The target is a TlpA disulfide reductase family protein from Odoribacter, or possibly one domain of it.

Target sequence: MAAQAPDFTLPTPDGGQVSLYSVKGKLKIIDFWASWCGPCRMENPNMVKLYDDFKDKGLAVISVSLDERKAAWTQAIQKDGMPWVHVSDLKGWKSEVVKLYNVDSVPCILVLDENNRILAKNIRAEKLRAFVEERLGK

Starting binder sequence: SLEDLYREMVEELEENRGSEDPRRAYRRFERRLERELYRTDDPADRRQLRQFIANLRWVFEQL

The predicted pose of the binder on its target:
């Protein structure tokens, strides 16, 4: 039986608040990253392509940044062209979400169903696309 | 800050792409981050430093 992803609520760049459970989708990706993380930045274009292909087929993405500097975080979102939901408390590894999800390194992703049950963890690029295609169609 | 220090290291490595010294710069930066890790007790700062060490290696390997 798939484990339930715990909810969290964190600030958006605009100062709003968004919870994981408020983000709706047939599949939901939680993407833990940071602007200083080279491997994260290299993978971001792949997520952008995936999101563009599947956003109208039920794919939602929520990216959680472990940045401590708001400007670095928001500039990276812009530069990498990531138009989905972004949240951060700007506490880096001291963030409660790190403990809640046992995140030891970035990049780290989880794929959830619409009821927030964890379907997969840390599948990358081609495997992630195949996983999404299998469930949402091509 | 540790993030600022790390960003400067990455910038210098990338500026030295194609030079005969990128391995020497990488070794110097790695050693400095390892010293910071050895001196650091705060678990979050230690995790950050371990991440920077791993990411610096990744950056060097892309050169």
């Amino acid at each position: 039986m798939a484990a339930q992803a715990p909810d969290f609520t964190l600030p958006t760049p605009d100062g709003g608040q968004v919870s994981l459970y408020s983000v709706k989708g047939k599949l939901k990706i939680i993407d833990f990253w940071a602007s200083w993380c080279g491997p994260c930045r290299m993978e971001n274009p792949n997520m952008v392509k995936l999101y563009d292909d599947f956003k109208d087929k039920g794919l939602a993405v929520i990216s959680v940044s472990l940045d401590e500097r708001k400007a670095a975080w928001t500039q990276a979102i812009q530069k990498d062209g990531m138009p989905w939901v972004h949240v951060s408390d700007l506490k880096g590894w001291k963030s409660e979400v790190v403990k809640l999800y046992n995140v030891d390194s970035v990049p780290c992703i989880l794929v959830l169903d619409e009821n927030n049950r964890i379907l997969a963890k840390n599948i990358r690029a081609e495997k992630l696309r195949a996983f999404v295609e299998e469930r949402l169609g091509k | 800050s540790l993030e600022d220090l790390y960003r400067e290291m990455v910038e210098e490595l990338e500026e030295n792409r194609g030079s005969e010294d990128p391995r020497r710069a990488y070794r110097r930066f790695e050693r400095r981050l390892e010293r910071e890790l050895y001196r650091t007790d705060d678990p979050a700062d230690r995790r950050q430093l371990r991440q920077f060490i791993a990411n610096l290696r990744w950056v060097f390997e892309q050169l």

All structures and binding outcomes here are computed predictions, with no measured affinities behind them.

## Design 1: position 3

Per the model, mutating E to R at position 3 probably impairs recognition severely. The binder's E3, in helix 1, rests against target W36, close to the like charge of D67. Arginine might seem the better partner for that aspartate, yet no reliable complex emerges, and the contacts do not say why. The starting binder remains the parent sequence, the best so far and the basis for the next design.

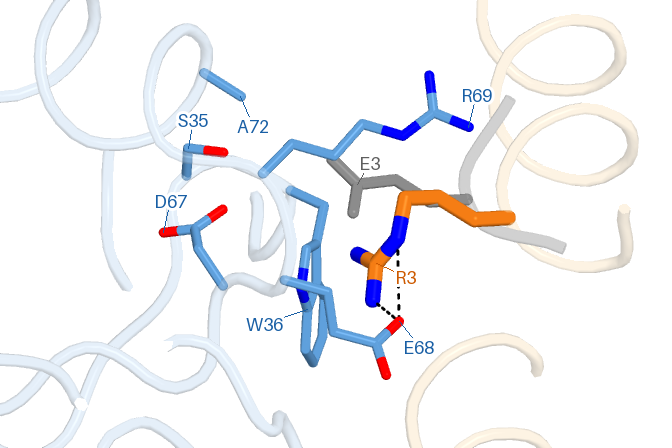
E to R at position 3 near target W36, D67 and E68, with the old side chain gray, the new one orange and target residues blue. Only one of the repeated predictions is pictured each time, with dashes for its possible hydrogen bonds; only those that persist from model to model count as bonds in the text.

## Design 2: positions 3 and 47

With E to G at position 3 and R to Y at position 47, the binder is expected to bind much less strongly. The parent's R47, in helix 3, lies against target W93 and D104 and hydrogen-bonds to the V103 backbone. Glycine removes a side chain and tends to loosen helices, while tyrosine is uncharged and less flexible than arginine. The variant cannot be placed confidently, and either mutation could be responsible.

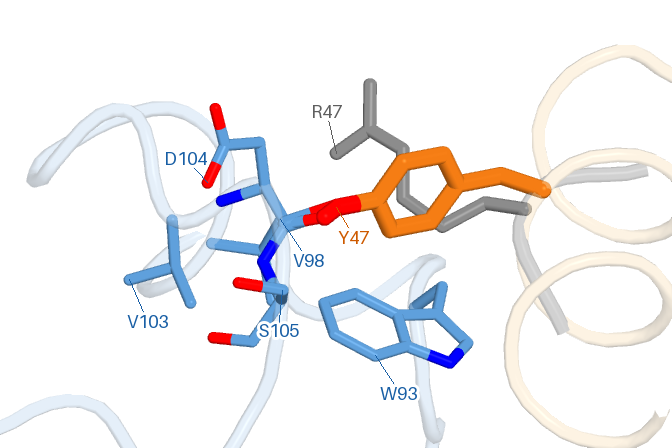
R to Y at position 47, with target W93, V103 and D104.

## Design 3: positions 51 and 55

For Q to N at position 51 with N to D at position 55, we'd expect stronger binding than the parent's. Both lie in helix 3. N51 keeps the contacts with target W36, W93 and S105 and the hydrogen bond to the V106 backbone, and adds a bond to the D104 backbone. D55 retains the bond to the G38 backbone and now touches C37, though binder R47 loses its bond to V103.

Short polar side chains may fit this exposed backbone well, but the two contributions cannot be separated. This design becomes the parent sequence.

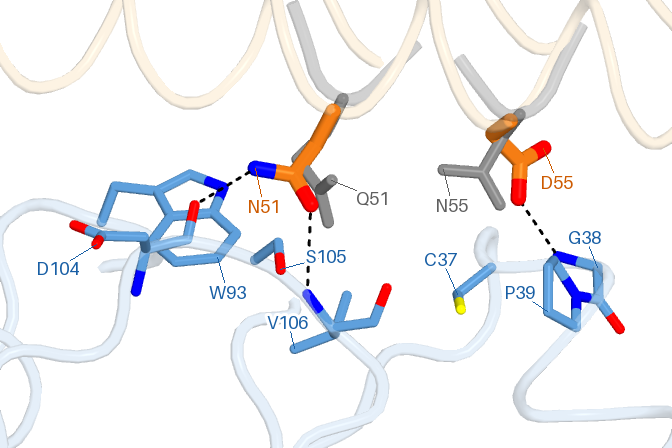
Q to N at position 51 and N to D at position 55, with target C37, G38, D104 and V106.

## Design 4: positions 7 and 47

Pairing R to L at position 7 with R to M at position 47 gives an equivalent binder, by prediction. Binder L7 trades a hydrogen bond to target S35 and a salt bridge with D67 for packing against W36. M47 still meets W93 and D104 but cannot form a salt bridge with the latter. Nonpolar contact may offset the lost polar interactions. The parent is retained.

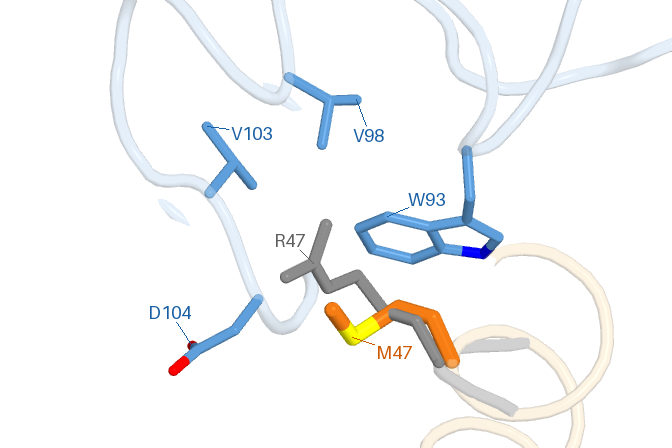
R to M at position 47, with target W93 and D104.

## Design 5: positions 1 and 52

Carrying S to T at position 1 and F to S at position 52, the binder is predicted to bind far less readily. Its N-terminal residue loses a hydrogen bond to target R69. In helix 3, F52 lay against W36, whereas S52 meets P39 in a different binding pose. Losing the aromatic ring is a plausible cause, though this pair does not isolate it.

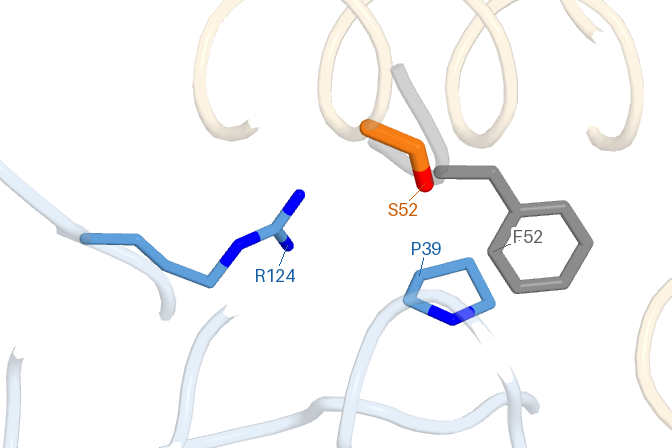
F to S at position 52 near target P39 and R124, with the old binder laid onto the new pose.

## Design 6: position 58

The variant with W to M at position 58 performs far worse than the parent in the model. Binder W58 covers G38, P39 and M42 on a target helix, while M58 reaches only P39. New contacts, from binder D55 to P39 and Q62 to M42, do not make up the difference. A flat ring probably covers a glycine and proline surface better than a thin, flexible chain.

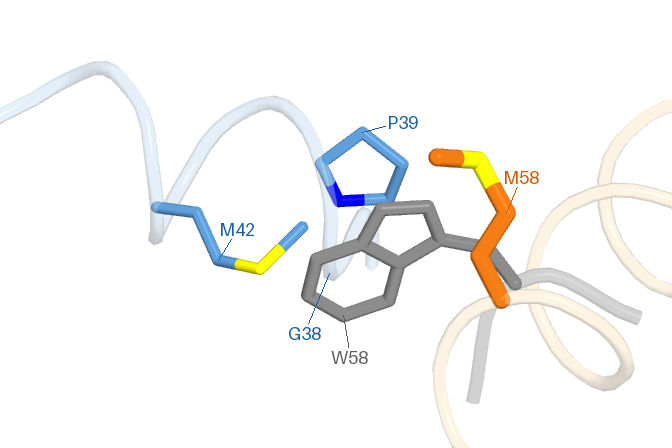
W to M at position 58, with target G38, P39 and M42.

## Design 7: position 44

Mutating A to N at position 44 probably leaves recognition intact, according to the model. Both residues sit in helix 3 against target W93 and K94, and the amide adds no hydrogen bond. The site seems to have room for a slightly larger polar group without rewarding it, so A44 stays.

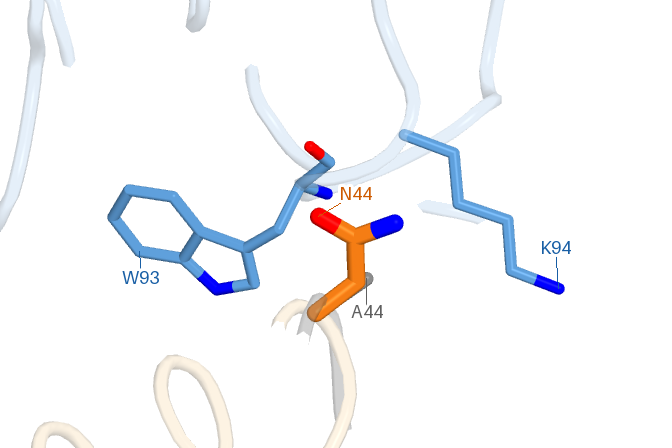
A to N at position 44, with target W93 and K94.

## Design 8: position 4

If D is changed to Y at position 4, the binder should bind about as strongly, by computation. Its helix 1 salt bridge to target R69 disappears, Y4 finds no lasting partner, and binder R7 now lies near the like charge of R69. The bridge seems to contribute little, as is common for ion pairs exposed to water. The parent keeps D4.

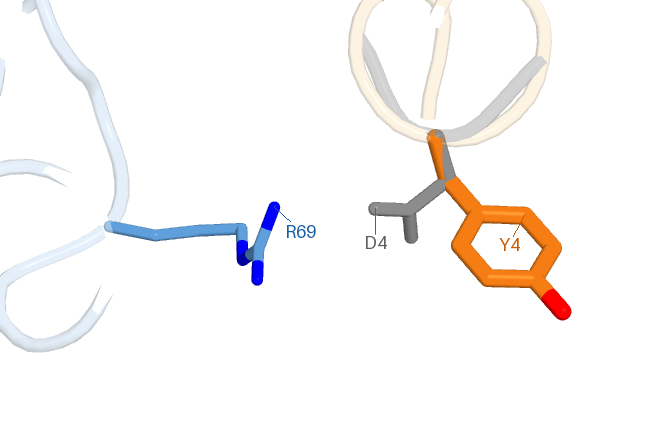
D to Y at position 4, with target R69.

## Design 9: position 55

For D to V at position 55, we'd expect much weaker binding. Binder V55 touches target P39 but gives up the C37 contact and the hydrogen bond to the G38 backbone, which both asparagine and aspartate could make. Binder R47 regains its bond to V103, without rescuing the design. The likely lesson is that this backbone needs a polar partner, which valine cannot supply.

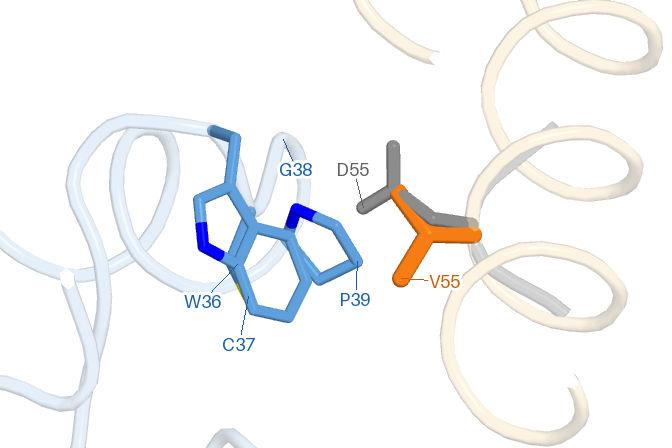
D to V at position 55, with target C37, G38 and P39.

## Design 10: positions 1 and 7

Combining S to Q at position 1 with R to F at position 7 yields a predicted verdict of a badly impaired binder. Q1 only grazes target E68 and R69, losing serine's hydrogen bond. F7 lies against W36 without arginine's bonds to S35 and D67. Leucine lost those same bonds in design 4 and was tolerated, so the fault may lie with the bulkier ring, with position 1, or with both.

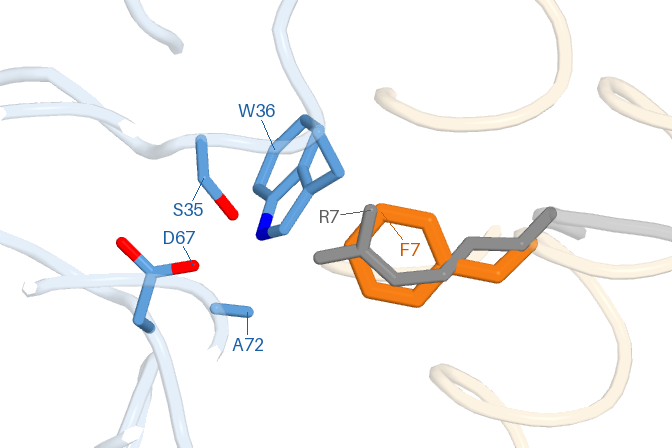
R to F at position 7, with target S35, W36 and D67.

## Design 11: position 48

With Q to A at position 48, the binder is predicted to bind more readily. Q48, in helix 3, touched target W36 and W93 and hydrogen-bonded to W93; A48 simply rests against W93. Elsewhere, binder E3 gains contact with E68 and D42 forms a salt bridge with K94. Binder D4 loses its bridge to R69, R7 nears that like charge, and R47 stops packing against D104.

A small, helix-favoring residue may let the binder settle more comfortably against the tryptophans, outweighing the lost hydrogen bond. This design becomes the parent sequence.

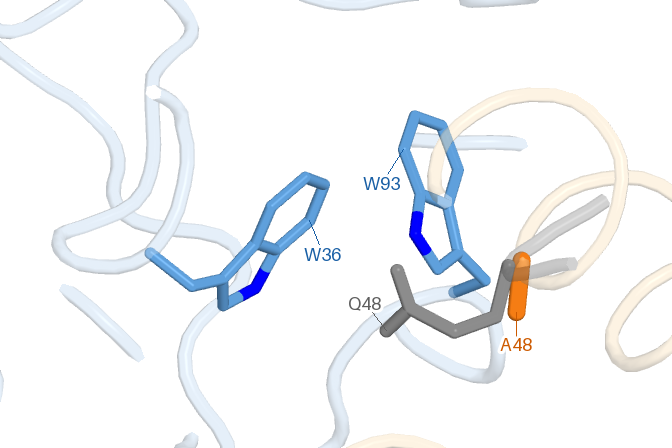
Q to A at position 48, with target W36 and W93.

## Design 12: positions 3 and 47

The variant with E to Q at position 3 and R to I at position 47 fares far worse than the new parent in the model. Binder E3 had touched target W36 and E68 and hydrogen-bonded to the E68 backbone. R47 had lain against W93 and V98, bonding to N102, the V103 backbone and D104. Neither replacement holds a stable contact, the pose shifts, and binder R7 loses S35 and D67. The pair alone cannot show which mutation matters more.

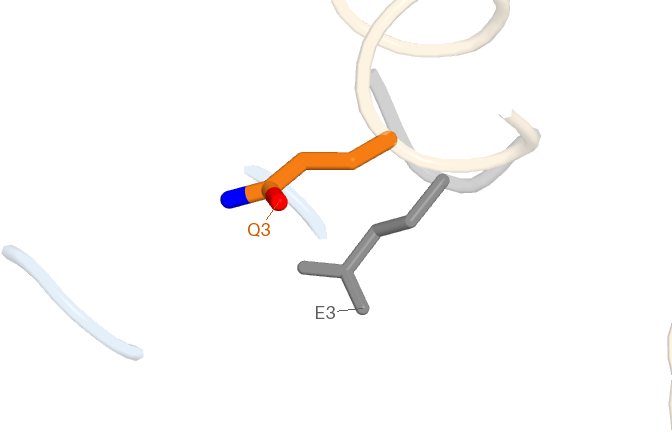
E to Q at position 3, with the old binder laid onto the new pose and no target residue near enough to draw.

## Design 13: position 39

Per the model, R to Q at position 39 probably damages recognition greatly. Binder R39, in helix 2, has no persistent contact with the target, yet the variant has no dependable pose. The contacts do not explain this; an effect on the binder's own fold or charge is possible.

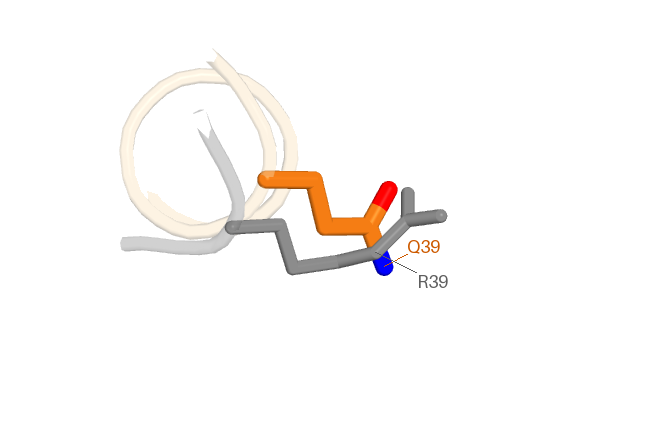
R to Q at position 39, with the variant laid onto the parent's pose and no target residue near enough to draw.

## Design 14: position 52

Changing F to A at position 52 is expected to make binding much weaker. Alanine no longer reaches target W36. Binder D55 also loses W36, E3 loses its packing on E68, and R47 loses its bond to N102 while regaining packing on D104. This single mutation supports the suspicion from design 5: a ring against W36 seems to steady the wider interface.

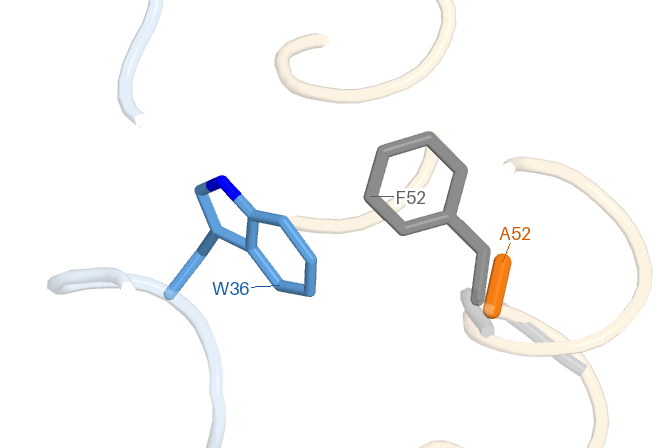
F to A at position 52, with target W36.

## Design 15: position 8

For E to A at position 8, we'd expect binding on par with the parent's. Neither residue makes lasting contact with the target, and alanine is well suited to a helical position like this one in helix 1. The mutation is not carried forward.

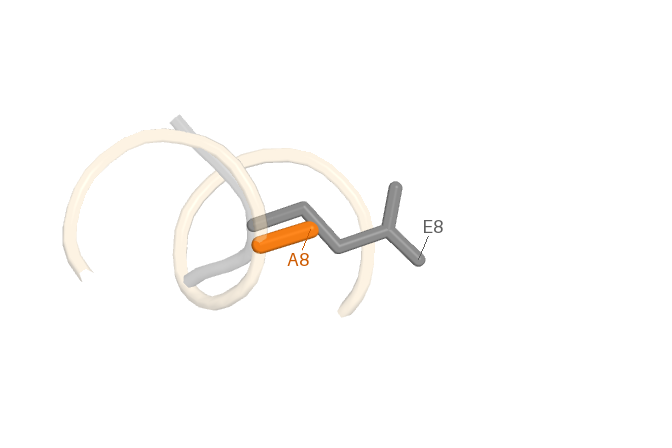
E to A at position 8, with no target residue near enough to draw.

## Design 16: positions 32 and 58

Pairing R to E at position 32 with W to F at position 58 gives a binder judged equivalent by the model. Position 32, in helix 2, stays out of contact despite the charge reversal. Binder F58 covers target G38, P39 and M42 as tryptophan did, and D4 recovers its salt bridge with R69. Set beside the methionine variant, this suggests that an aromatic face is what counts here. The parent is unchanged.

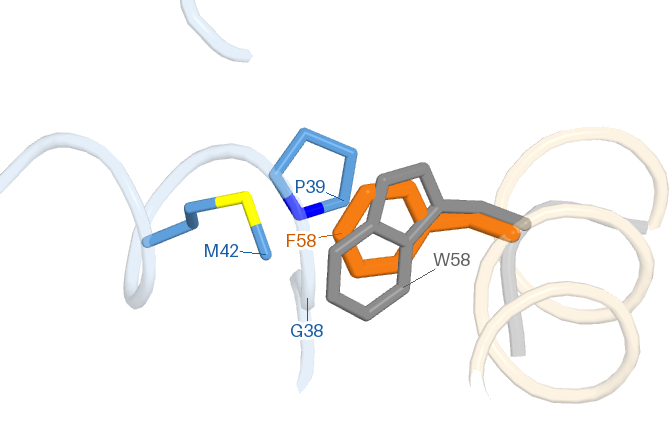
W to F at position 58, with target G38, P39 and M42.

## Design 17: position 3

Given E to R at position 3, now in the current parent, the binder is predicted to bind far less readily. As in design 1, no convincing complex forms. Binder E3 sits near the like charges of target D67 and E68, but its fit against W36 and its bond to the E68 backbone may matter more than that repulsion.

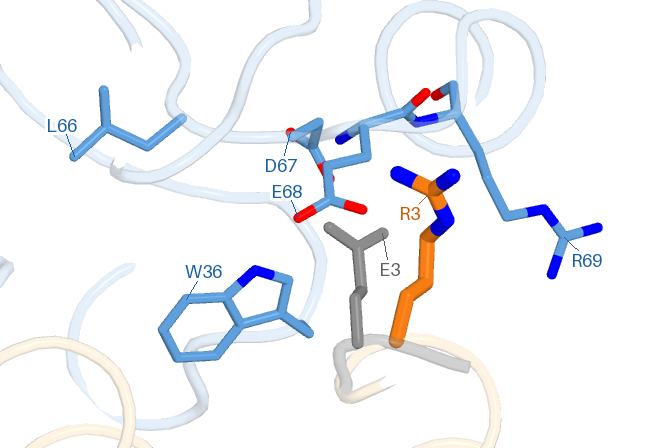
E to R at position 3 near target W36, D67 and E68, with the variant laid onto the parent's pose.

## Design 18: positions 47 and 52

The variant with R to I at position 47 and F to Y at position 52 performs about as well as the parent in the model. Binder I47 lies against target W93 and D104 without arginine's polar bonds, Y52 preserves the ring on W36, and D4 again pairs with R69. Since isoleucine is tolerated here, the mutation at position 3 becomes the likelier cause of the loss in design 12. The parent is retained.

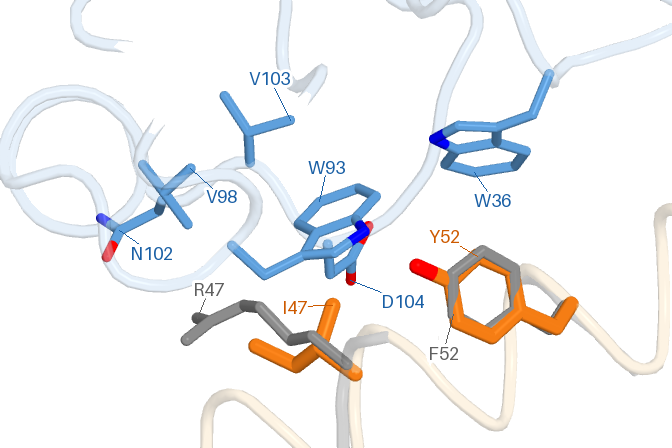
R to I at position 47 and F to Y at position 52, with target W36, W93 and D104.

## Design 19: position 45

Mutating D to Q at position 45 probably impairs recognition severely, the model indicates. Binder D45, early in helix 3, forms a salt bridge with target K94 that neutral glutamine cannot reproduce, and the variant has no trustworthy pose. The lost charge may be the cause, although aspartate near the start of a helix can also stabilize the binder itself.

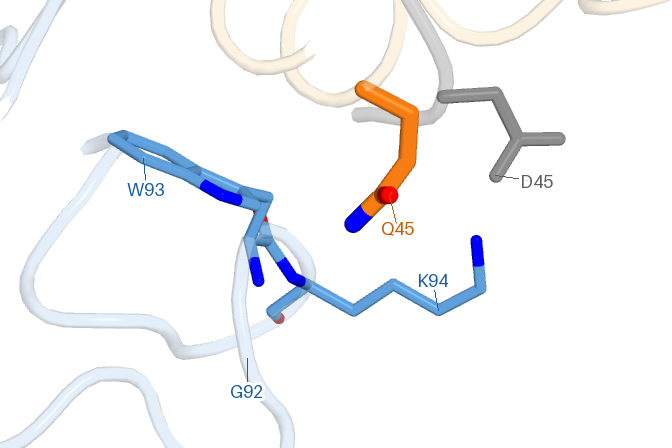
D to Q at position 45 near target W93 and K94, with the variant laid onto the parent's pose.

## What the predictions favor

The best overall is design 11, which carries Q to A at position 48, Q to N at position 51 and N to D at position 55. It is predicted to bind far better than the starting binder, with a confidently modelled interface.

Final binder sequence: SLEDLYREMVEELEENRGSEDPRRAYRRFERRLERELYRTDDPADRRALRNFIADLRWVFEQL

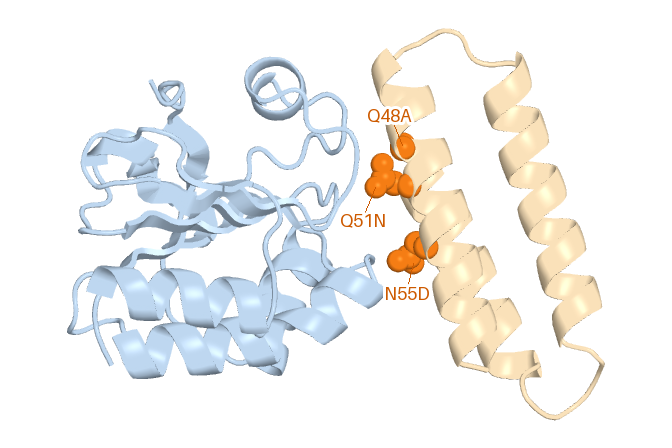
The final complex, with the target pale blue, the binder pale orange and the side chains that differ from the start as orange spheres.

The predictions favor an interface carried mainly by binder helix 3. It needs aromatic rings at position 52 (F or Y), against target W36, and at position 58 (W or F), over G38, P39 and M42. Alanine is preferred to glutamine at position 48, beside W93. The short polar pair N51 and D55 suits the target backbone at D104, V106 and G38, and D45 supplies a negative charge for K94.

In helix 1, the predictions favor keeping E3 despite its acidic neighbors on the target. R39 is worth keeping for reasons the contacts do not reveal, and S1 is a cautious choice, since it was replaced only alongside other mutations. Positions 4, 8, 32 and 44 accept the substitutions tried, and in paired mutations so do position 7 (L) and position 47 (M or I).

The changes to avoid are small residues at position 52, methionine at 58, valine at 55, glutamine at 39 or 45, and arginine at 3, however attractive its charge may look.